Nanobody mutations against a Bacteroidota thioesterase domain-containing protein

Target, a thioesterase domain-containing protein from Bacteroidota: MSNIIIDYLKNEINKPITKSVSPSSLWLKGTLLEVEEGYCAISYKIRKEMSNPLGTIQGGVMAALIDDTMGLAFYTLYQQQMFTTTNLNVNYLFGAKVDEIVVVKAKVVRIGKKIANIECKVYNEKNDIITTSTSNLVVTSVKVAATLPDEKASVLNG

Starting nanobody, numbered sequentially along the chain: QVQLVESGGGLVQPGGSLRLSCAASRSLESLNVVGWYRQAPGKERESVASHIDGFPPSYADSVKGRFTISRDNAKNTVYLQMNSLKPEDTAVYYCTTFSFGSRRQSWGQGTQVTVSS

Predicted structure:
Amino acid sequence: MSNIIIDYLKNEINKPITKSVSPSSLWLKGTLLEVEEGYCAISYKIRKEMSNPLGTIQGGVMAALIDDTMGLAFYTLYQQQMFTTTNLNVNYLFGAKVDEIVVVKAKVVRIGKKIANIECKVYNEKNDIITTSTSNLVVTSVKVAATLPDEKASVLNG
Amino acid sequence: QVQLVESGGGLVQPGGSLRLSCAASRSLESLNVVGWYRQAPGKERESVASHIDGFPPSYADSVKGRFTISRDNAKNTVYLQMNSLKPEDTAVYYCTTFSFGSRRQSWGQGTQVTVSS
Repeated sequence: MSNIIIDYLKNEINKPITKSVSPSSLWLKGTLLEVEEGYCAISYKIRKEMSNPLGTIQGGVMAALIDDTMGLAFYTLYQQQMFTTTNLNVNYLFGAKVDEIVVVKAKVVRIGKKIANIECKVYNEKNDIITTSTSNLVVTSVKVAATLPDEKASVLNG
Repeated sequence: QVQLVESGGGLVQPGGSLRLSCAASRSLESLNVVGWYRQAPGKERESVASHIDGFPPSYADSVKGRFTISRDNAKNTVYLQMNSLKPEDTAVYYCTTFSFGSRRQSWGQGTQVTVSS
């Protein structure tokens, strides 16, 4: 039996990601595909506004998809304090065209008391690897904020 | 660790409502991960409603639109409002929370809900 955090996320598989600890995630419009402790897979459709003049995803937007997925993979390890990214190193091996769906798979390689290391691969529709990447996260003093609705506020949000 | 005590269960007719309460021994603002599970006779325990930090409440498909998880910080209490109850909702309902530091899940003792004519 998995824990309540993993059970929550498994219940969201195949659903759009509509809330995240990172507000920028909402713009990316990913769909959760897989989740386990220290791991997740998210699919993204490449939209026209994400593209470069050649009609393939801009490198900066690809990095945003990677960072978004790495963040969720890290979250599954239940840290009390927020971590922040110190680097993101991406190897761009092949492009993805507008309207293609890519699958971003992130895995926490190691988590220590102060530093975590995460790796990520992006796959195209043919299941070819189109990027590889790594990142380090460092702990901050900021605690993860509670979002469970207060009963007094629930009338307003329905 | 945290102590959790459920109450509010009972016998109710189909279509009825119940409100389960889960009193916590620590401040709910420090308990950022809370949920309700249930276990019917002969079945595995299953998630019913849950909340984790940074995400909205989530519900099992079988209870969406009928059940609502909430809290009252002044009373250190988590609630499950259960409306339009069906016989298949009959189970022991457990409140649970998760400790980030120890990565351990704490459970209440459970409260019986029986939906029957």

All structures and outcomes here were predicted, and none was measured.

The first step made S58D and Y59N in the binder's CDR2. Ser58 had rested on target Tyr8 and hydrogen-bonded to Asn11 and Glu12, while the Tyr59 backbone bonded to Asn11. The variant came out far behind the starting template in the prediction. No reliable pose emerged, possibly because target Glu12 repelled the new aspartate.

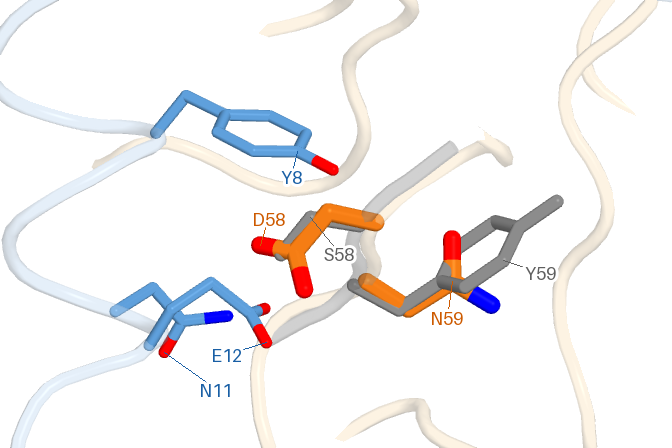
S58D and Y59N laid onto the earlier pose by target Tyr8, Asn11 and Glu12, with old side chains gray, new ones orange and target residues blue. Each close-up shows one of several predicted models, with close polar atoms joined by dashes; only those that persist from model to model count as bonds in the text.

Next came V33R in CDR1 and F98M in CDR3. Both original residues had packed against target Ile4 and Ile5, with Phe98 also reaching Asn3 and Tyr78. The pair was predicted to impair binding severely. The binder could not be placed with confidence; a charged arginine probably suited this hydrophobic patch poorly.

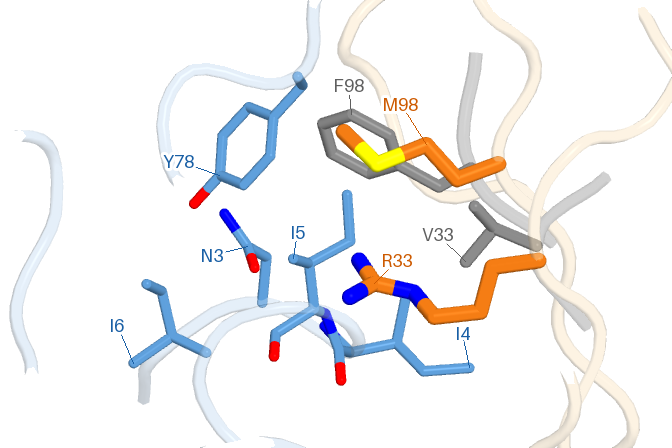
V33R and F98M laid onto the earlier pose near target Ile4, Ile5 and Tyr78.

The third step combined Y59F with G101Y in CDR3. Tyr59 had bonded to target Asn11 through its backbone, and Gly101 had grazed Gln80. This design underperformed in silico. Its pose was uncertain, and the earlier contacts offered no clear explanation.

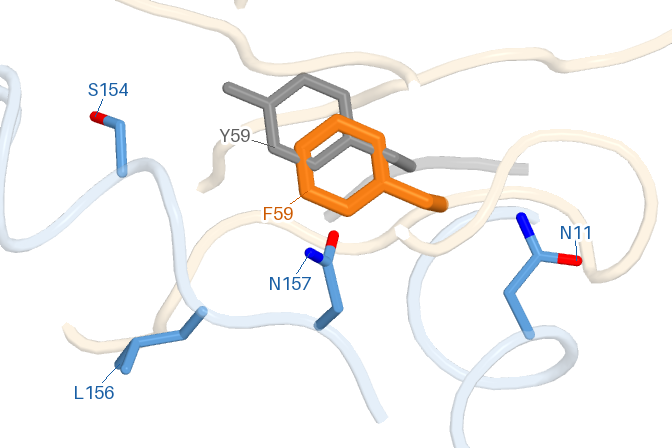
Y59F with target Asn11, Ser154, Leu156 and Asn157.

D53S in CDR2 was paired with R103K in CDR3. Asp53 had made a backbone hydrogen bond to target Tyr75 and touched Val144 and Ala145; Arg103 had brushed target Glu37, Leu77 and Tyr78. The mutations were predicted to improve binding, and both entered the template. Ser53 kept the backbone bond, and Lys103 settled against Tyr78. Either that packing or the removal of a charge beside nonpolar residues may have helped.

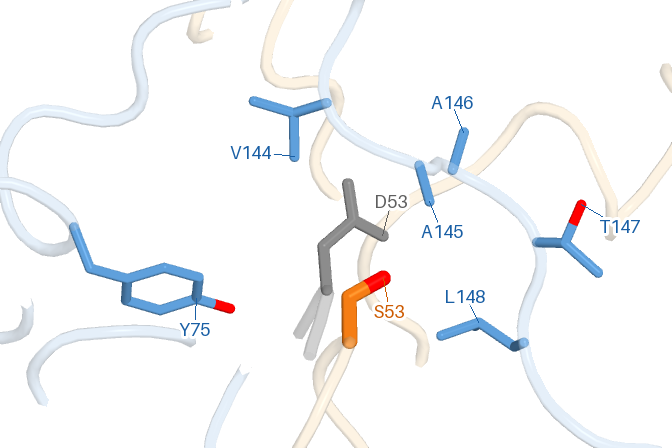
D53S with target Tyr75 and the stretch from Val144 to Leu148.

The fifth step introduced E29G in CDR1 and F100R in CDR3. Glu29 had no lasting contact, whereas Phe100 had covered target Ile5, Tyr75, Tyr78, Gln79 and Val144. The change was expected to reduce affinity. Arg100 touched only target Gln80, and binder Lys103 left Tyr78, suggesting that arginine could not replace the ring on this largely hydrophobic surface.

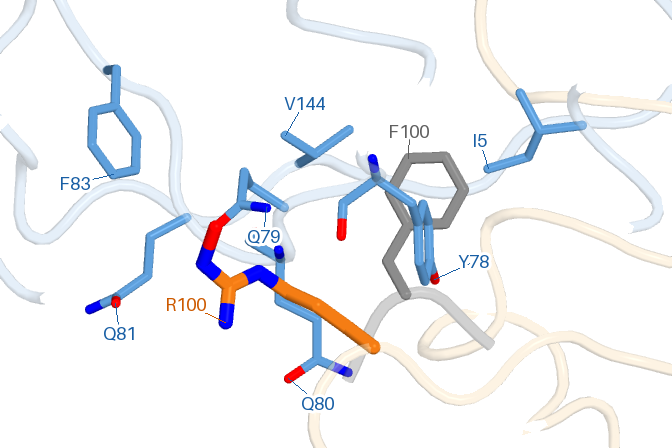
F100R with target Ile5, Tyr78, Gln80 and Val144.

L28P and F98Y followed. Leu28, in CDR1, had no steady partner, while Phe98 had lain against target Asn3, Ile4, Ile5 and Tyr78. In the prediction, the variant came out behind the template. Tyr98 retained only Asn3 and Ile5. Its hydroxyl may have fitted poorly, or proline may have distorted CDR1.

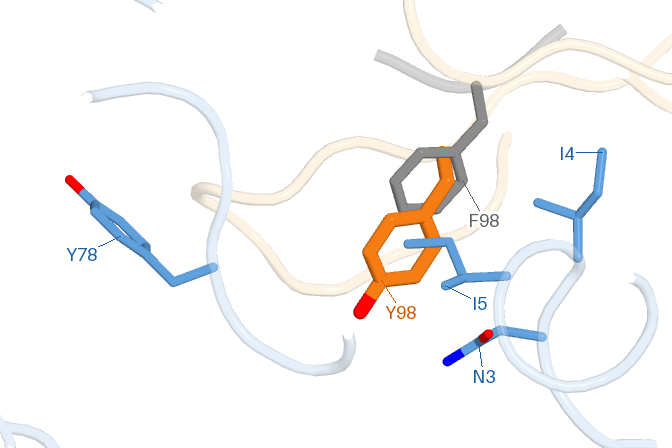
F98Y with target Asn3, Ile4, Ile5 and Tyr78.

F55L and F100L replaced two aromatic rings. Phe55, in CDR2, had contacted target Tyr8, Leu9 and Tyr75, and Phe100 the patch around Tyr78. Together they were predicted to be damaging. The pose moved, leaving Leu55 on target Tyr8, Ser20 and Val21, and Leu100 on just Tyr78 and Val144. The smaller side chains plausibly covered the surface less well.

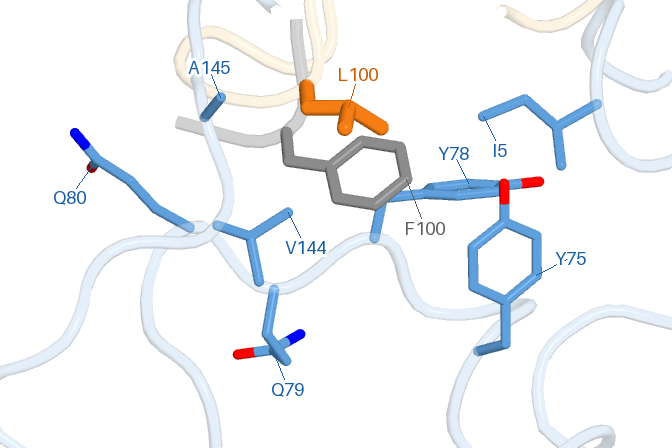
F100L with target Ile5, Tyr75, Tyr78 and Val144.

The eighth step made E29D and S50G. Glu29 had lacked a stable contact, and Ser50, in CDR2, had sat against target Ile4. The design underperformed by a wide margin in silico. It had no dependable pose, perhaps because glycine removed the Ile4 contact and loosened the start of CDR2.

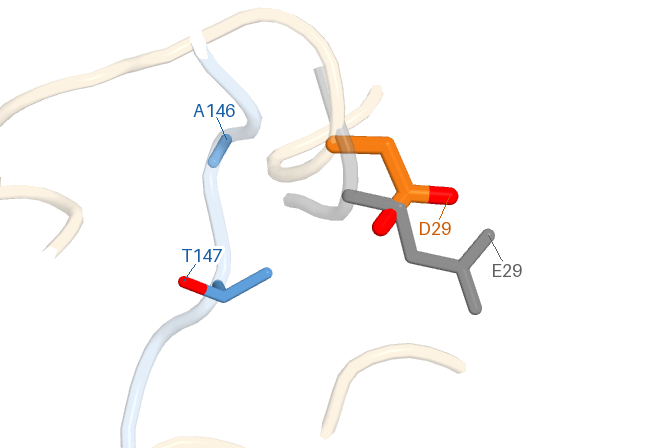
E29D with target Ala146 and Thr147.

S50H was then tried with P57L in CDR2. Ser50 had touched target Ile4, and Pro57 had only skimmed Tyr8. A large reduction in affinity was expected. Again the binder's placement was unresolved. Position 50 may need a small side chain, with histidine too bulky and glycine too little, although neither mutation was tested alone.

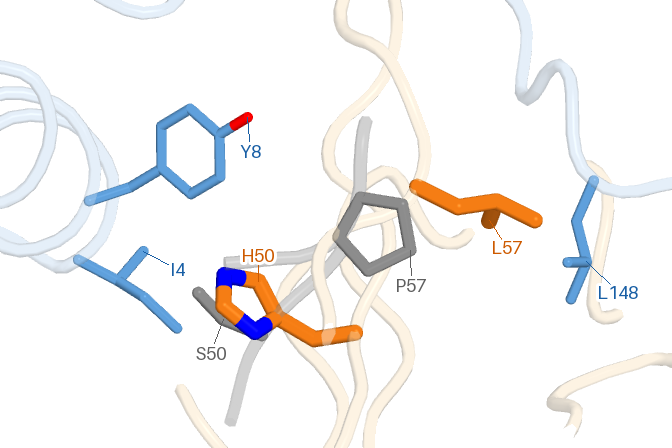
S50H and P57L with target Ile4, Tyr8 and Leu148.

The tenth step made I52L and P56G in CDR2. Ile52 had packed among target Ile5, Tyr8 and Tyr75; Pro56 had touched Lys19 and bonded to Tyr8 through its backbone. This variant came out ahead in the prediction and became the template. Leu52 kept Tyr8 and Tyr75, and Gly56 kept the bond. Binder Phe55 gained its own backbone bond to Tyr8 and a contact with target Ser20, so a more flexible loop may have seated better.

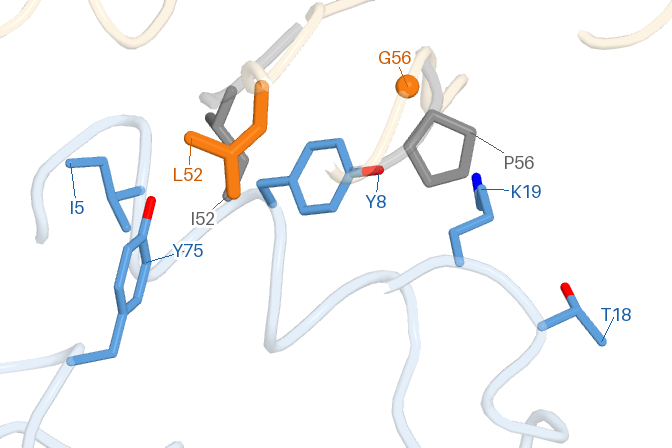
I52L and P56G with target Ile5, Tyr8, Lys19 and Tyr75.

S30D in CDR1 was combined with F55L. Ser30 had no regular partner, while Phe55 had lain among target Tyr8, Ser20, Val21 and Tyr75. The combination was predicted to impair binding. Leu55 held the backbone bond to Tyr8 but lost Val21 as the binder shifted, which suggested that leucine filled the site less fully.

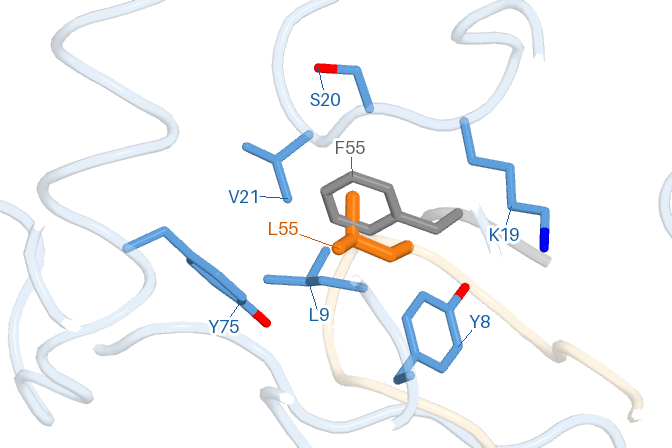
F55L with target Tyr8, Ser20, Val21 and Tyr75.

E29H and N32W changed CDR1, where Glu29 had no persistent contact and Asn32 had grazed target Ala145 and Leu148. In silico, the result underperformed the template. His29 reached target Glu151, and Trp32 contacted Ile5, Tyr75, Tyr78 and Gln80, hydrogen-bonding to Tyr75. However, the pose shifted and binder Ser58 and Tyr59 lost their bonds to target Asn11. The bulky ring apparently gained contacts at the expense of existing ones.

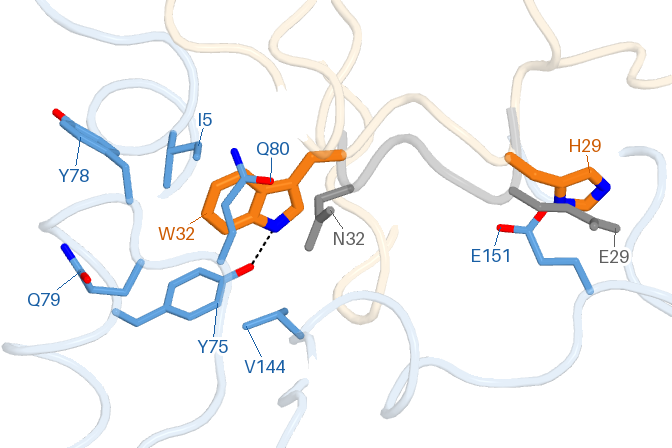
N32W and E29H with target Ile5, Tyr75, Tyr78 and Glu151.

The next step joined G54R to F55L in CDR2. Gly54 had lightly touched target Ser20 and Val21, which Phe55 contacted along with Tyr8 and Tyr75. The pair was predicted to be tolerated without clear gain, and the template stayed unchanged. Arg54 made a backbone bond with Val21 and lay against target Leu72 and Tyr75, while Leu55 kept only Tyr8. Arginine may have made up for the missing ring.

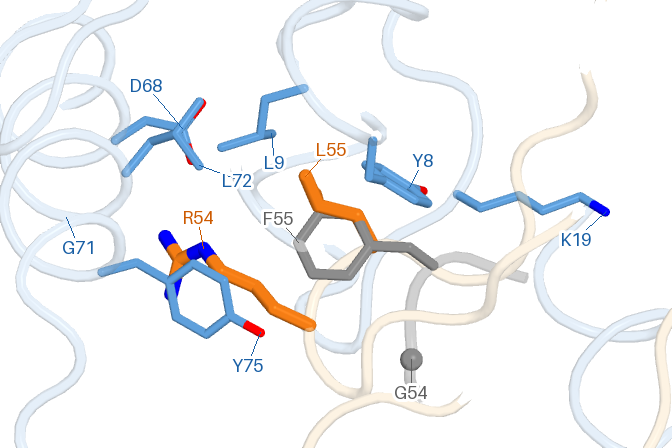
G54R and F55L with target Tyr8, Leu72 and Tyr75.

N32K and G101A altered two marginal contacts, Asn32 with target Ala145 and Leu148, and Gly101 with Gln80. They were expected to enhance affinity, and both joined the template. Lys32 lay along target Tyr75 and Ala146 and bonded to the Ala145 backbone, while Ala101 packed against Gln80. Binder Glu29, Ser53 and Gly54 gained hydrogen bonds to target Thr147, Ala146 and Glu151, respectively. The slender lysine may have secured this target loop without crowding its neighbours, though alanine could also have contributed.

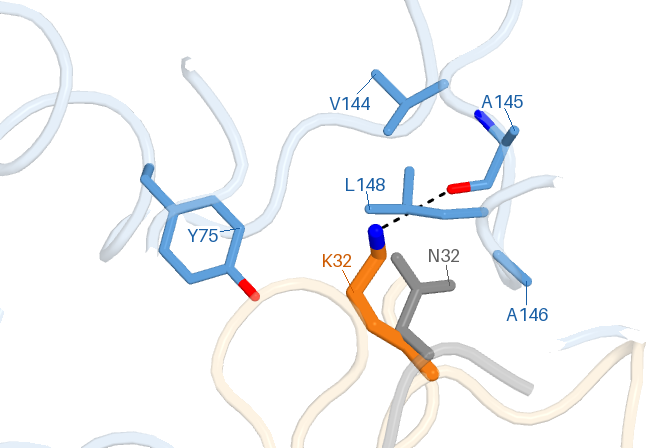
N32K with target Tyr75, Ala145, Ala146 and Leu148.

S30N and L52M came next. Ser30 had brushed target Ala146 and Thr147, and Leu52 had rested on Ile5 and Tyr8. The prediction put this variant behind the template. Asn30 remained peripheral, Met52 added target Leu9 and Tyr75, and binder Ala101 lost Gln80. These contacts did not clearly explain the decline.

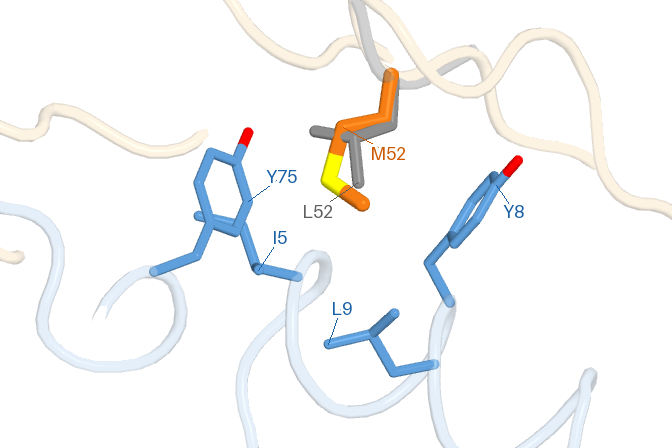
L52M with target Ile5, Tyr8, Leu9 and Tyr75.

The sixteenth step made K32W and F98I. Lys32 had engaged target Tyr75, Ala145 and Ala146, and Phe98 had touched Asn3, Ile5 and Tyr78. The mutations were predicted to be damaging. Trp32 spread over the patch around Tyr75, and Ile98 traded Tyr78 for target Ile4. Binder Glu29 and Ser53 lost bonds to target Thr147, Ala146 and Glu151, consistent with lysine having supported that network.

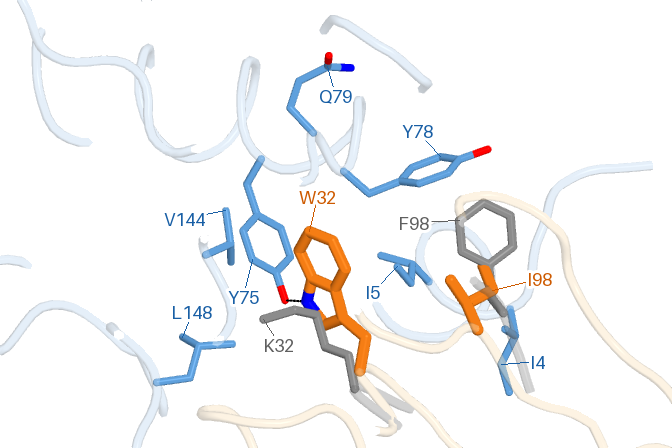
K32W and F98I with target Ile4, Ile5, Tyr75 and Tyr78.

L52R was paired with F98Y. Leu52 had contacted target Ile5 and Tyr8, and Phe98 had met Asn3, Ile5 and Tyr78. The variant came out far behind in the prediction. Arg52 hydrogen-bonded to target Tyr75 but left Ile5, and Tyr98 lost Tyr78. The pose moved, and bonds to target Ala145, Ala146 and Thr147 disappeared. Placing a charge in a hydrophobic site was a likely cost.

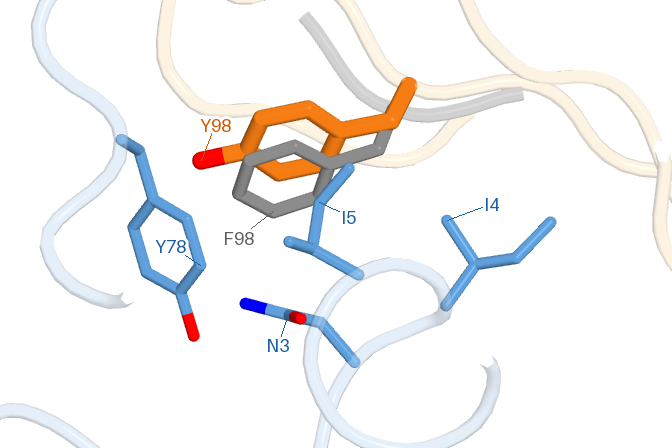
F98Y with target Asn3, Ile4, Ile5 and Tyr78.

The best design carried N32K, I52L, D53S, P56G, G101A and R103K. It far outperformed the start in silico, with a confidently predicted interface.

Final nanobody: QVQLVESGGGLVQPGGSLRLSCAASRSLESLKVVGWYRQAPGKERESVASHLSGFGPSYADSVKGRFTISRDNAKNTVYLQMNSLKPEDTAVYYCTTFSFASKRQSWGQGTQVTVSS

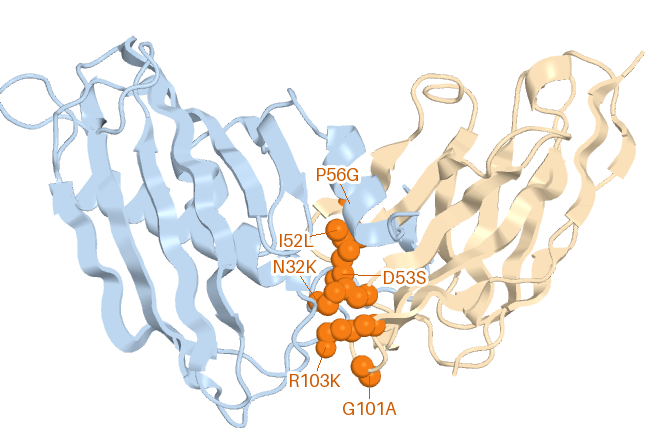
The final complex, with the target pale blue, the binder pale orange and the mutated side chains as orange spheres.

Overall, the predictions favored hydrophobic cover for target Ile4, Ile5, Tyr8, Tyr75 and Tyr78, supplied by the binder's aliphatic Val33 and Leu52 and aromatic Phe55, Phe98 and Phe100. Around that core, they favored hydrogen bonds from a small Ser58 and the Tyr59 backbone to target Asn11, and from a slender Lys32 and a neutral Ser53 to the target loop spanning Ala145 to Glu151. Small residues suited binder positions 50 (serine), 56 (glycine) and 101 (alanine), and lysine suited 103.

The predictions disfavored designs with arginine at 33, 52 or 100, aspartate at 58, tryptophan at 32, glycine or histidine at 50, or any tested replacement of Phe98. Because mutations came in pairs, these single-position preferences remained inferences. Added contacts tended to be favored only when the existing packing and hydrogen bonds largely survived.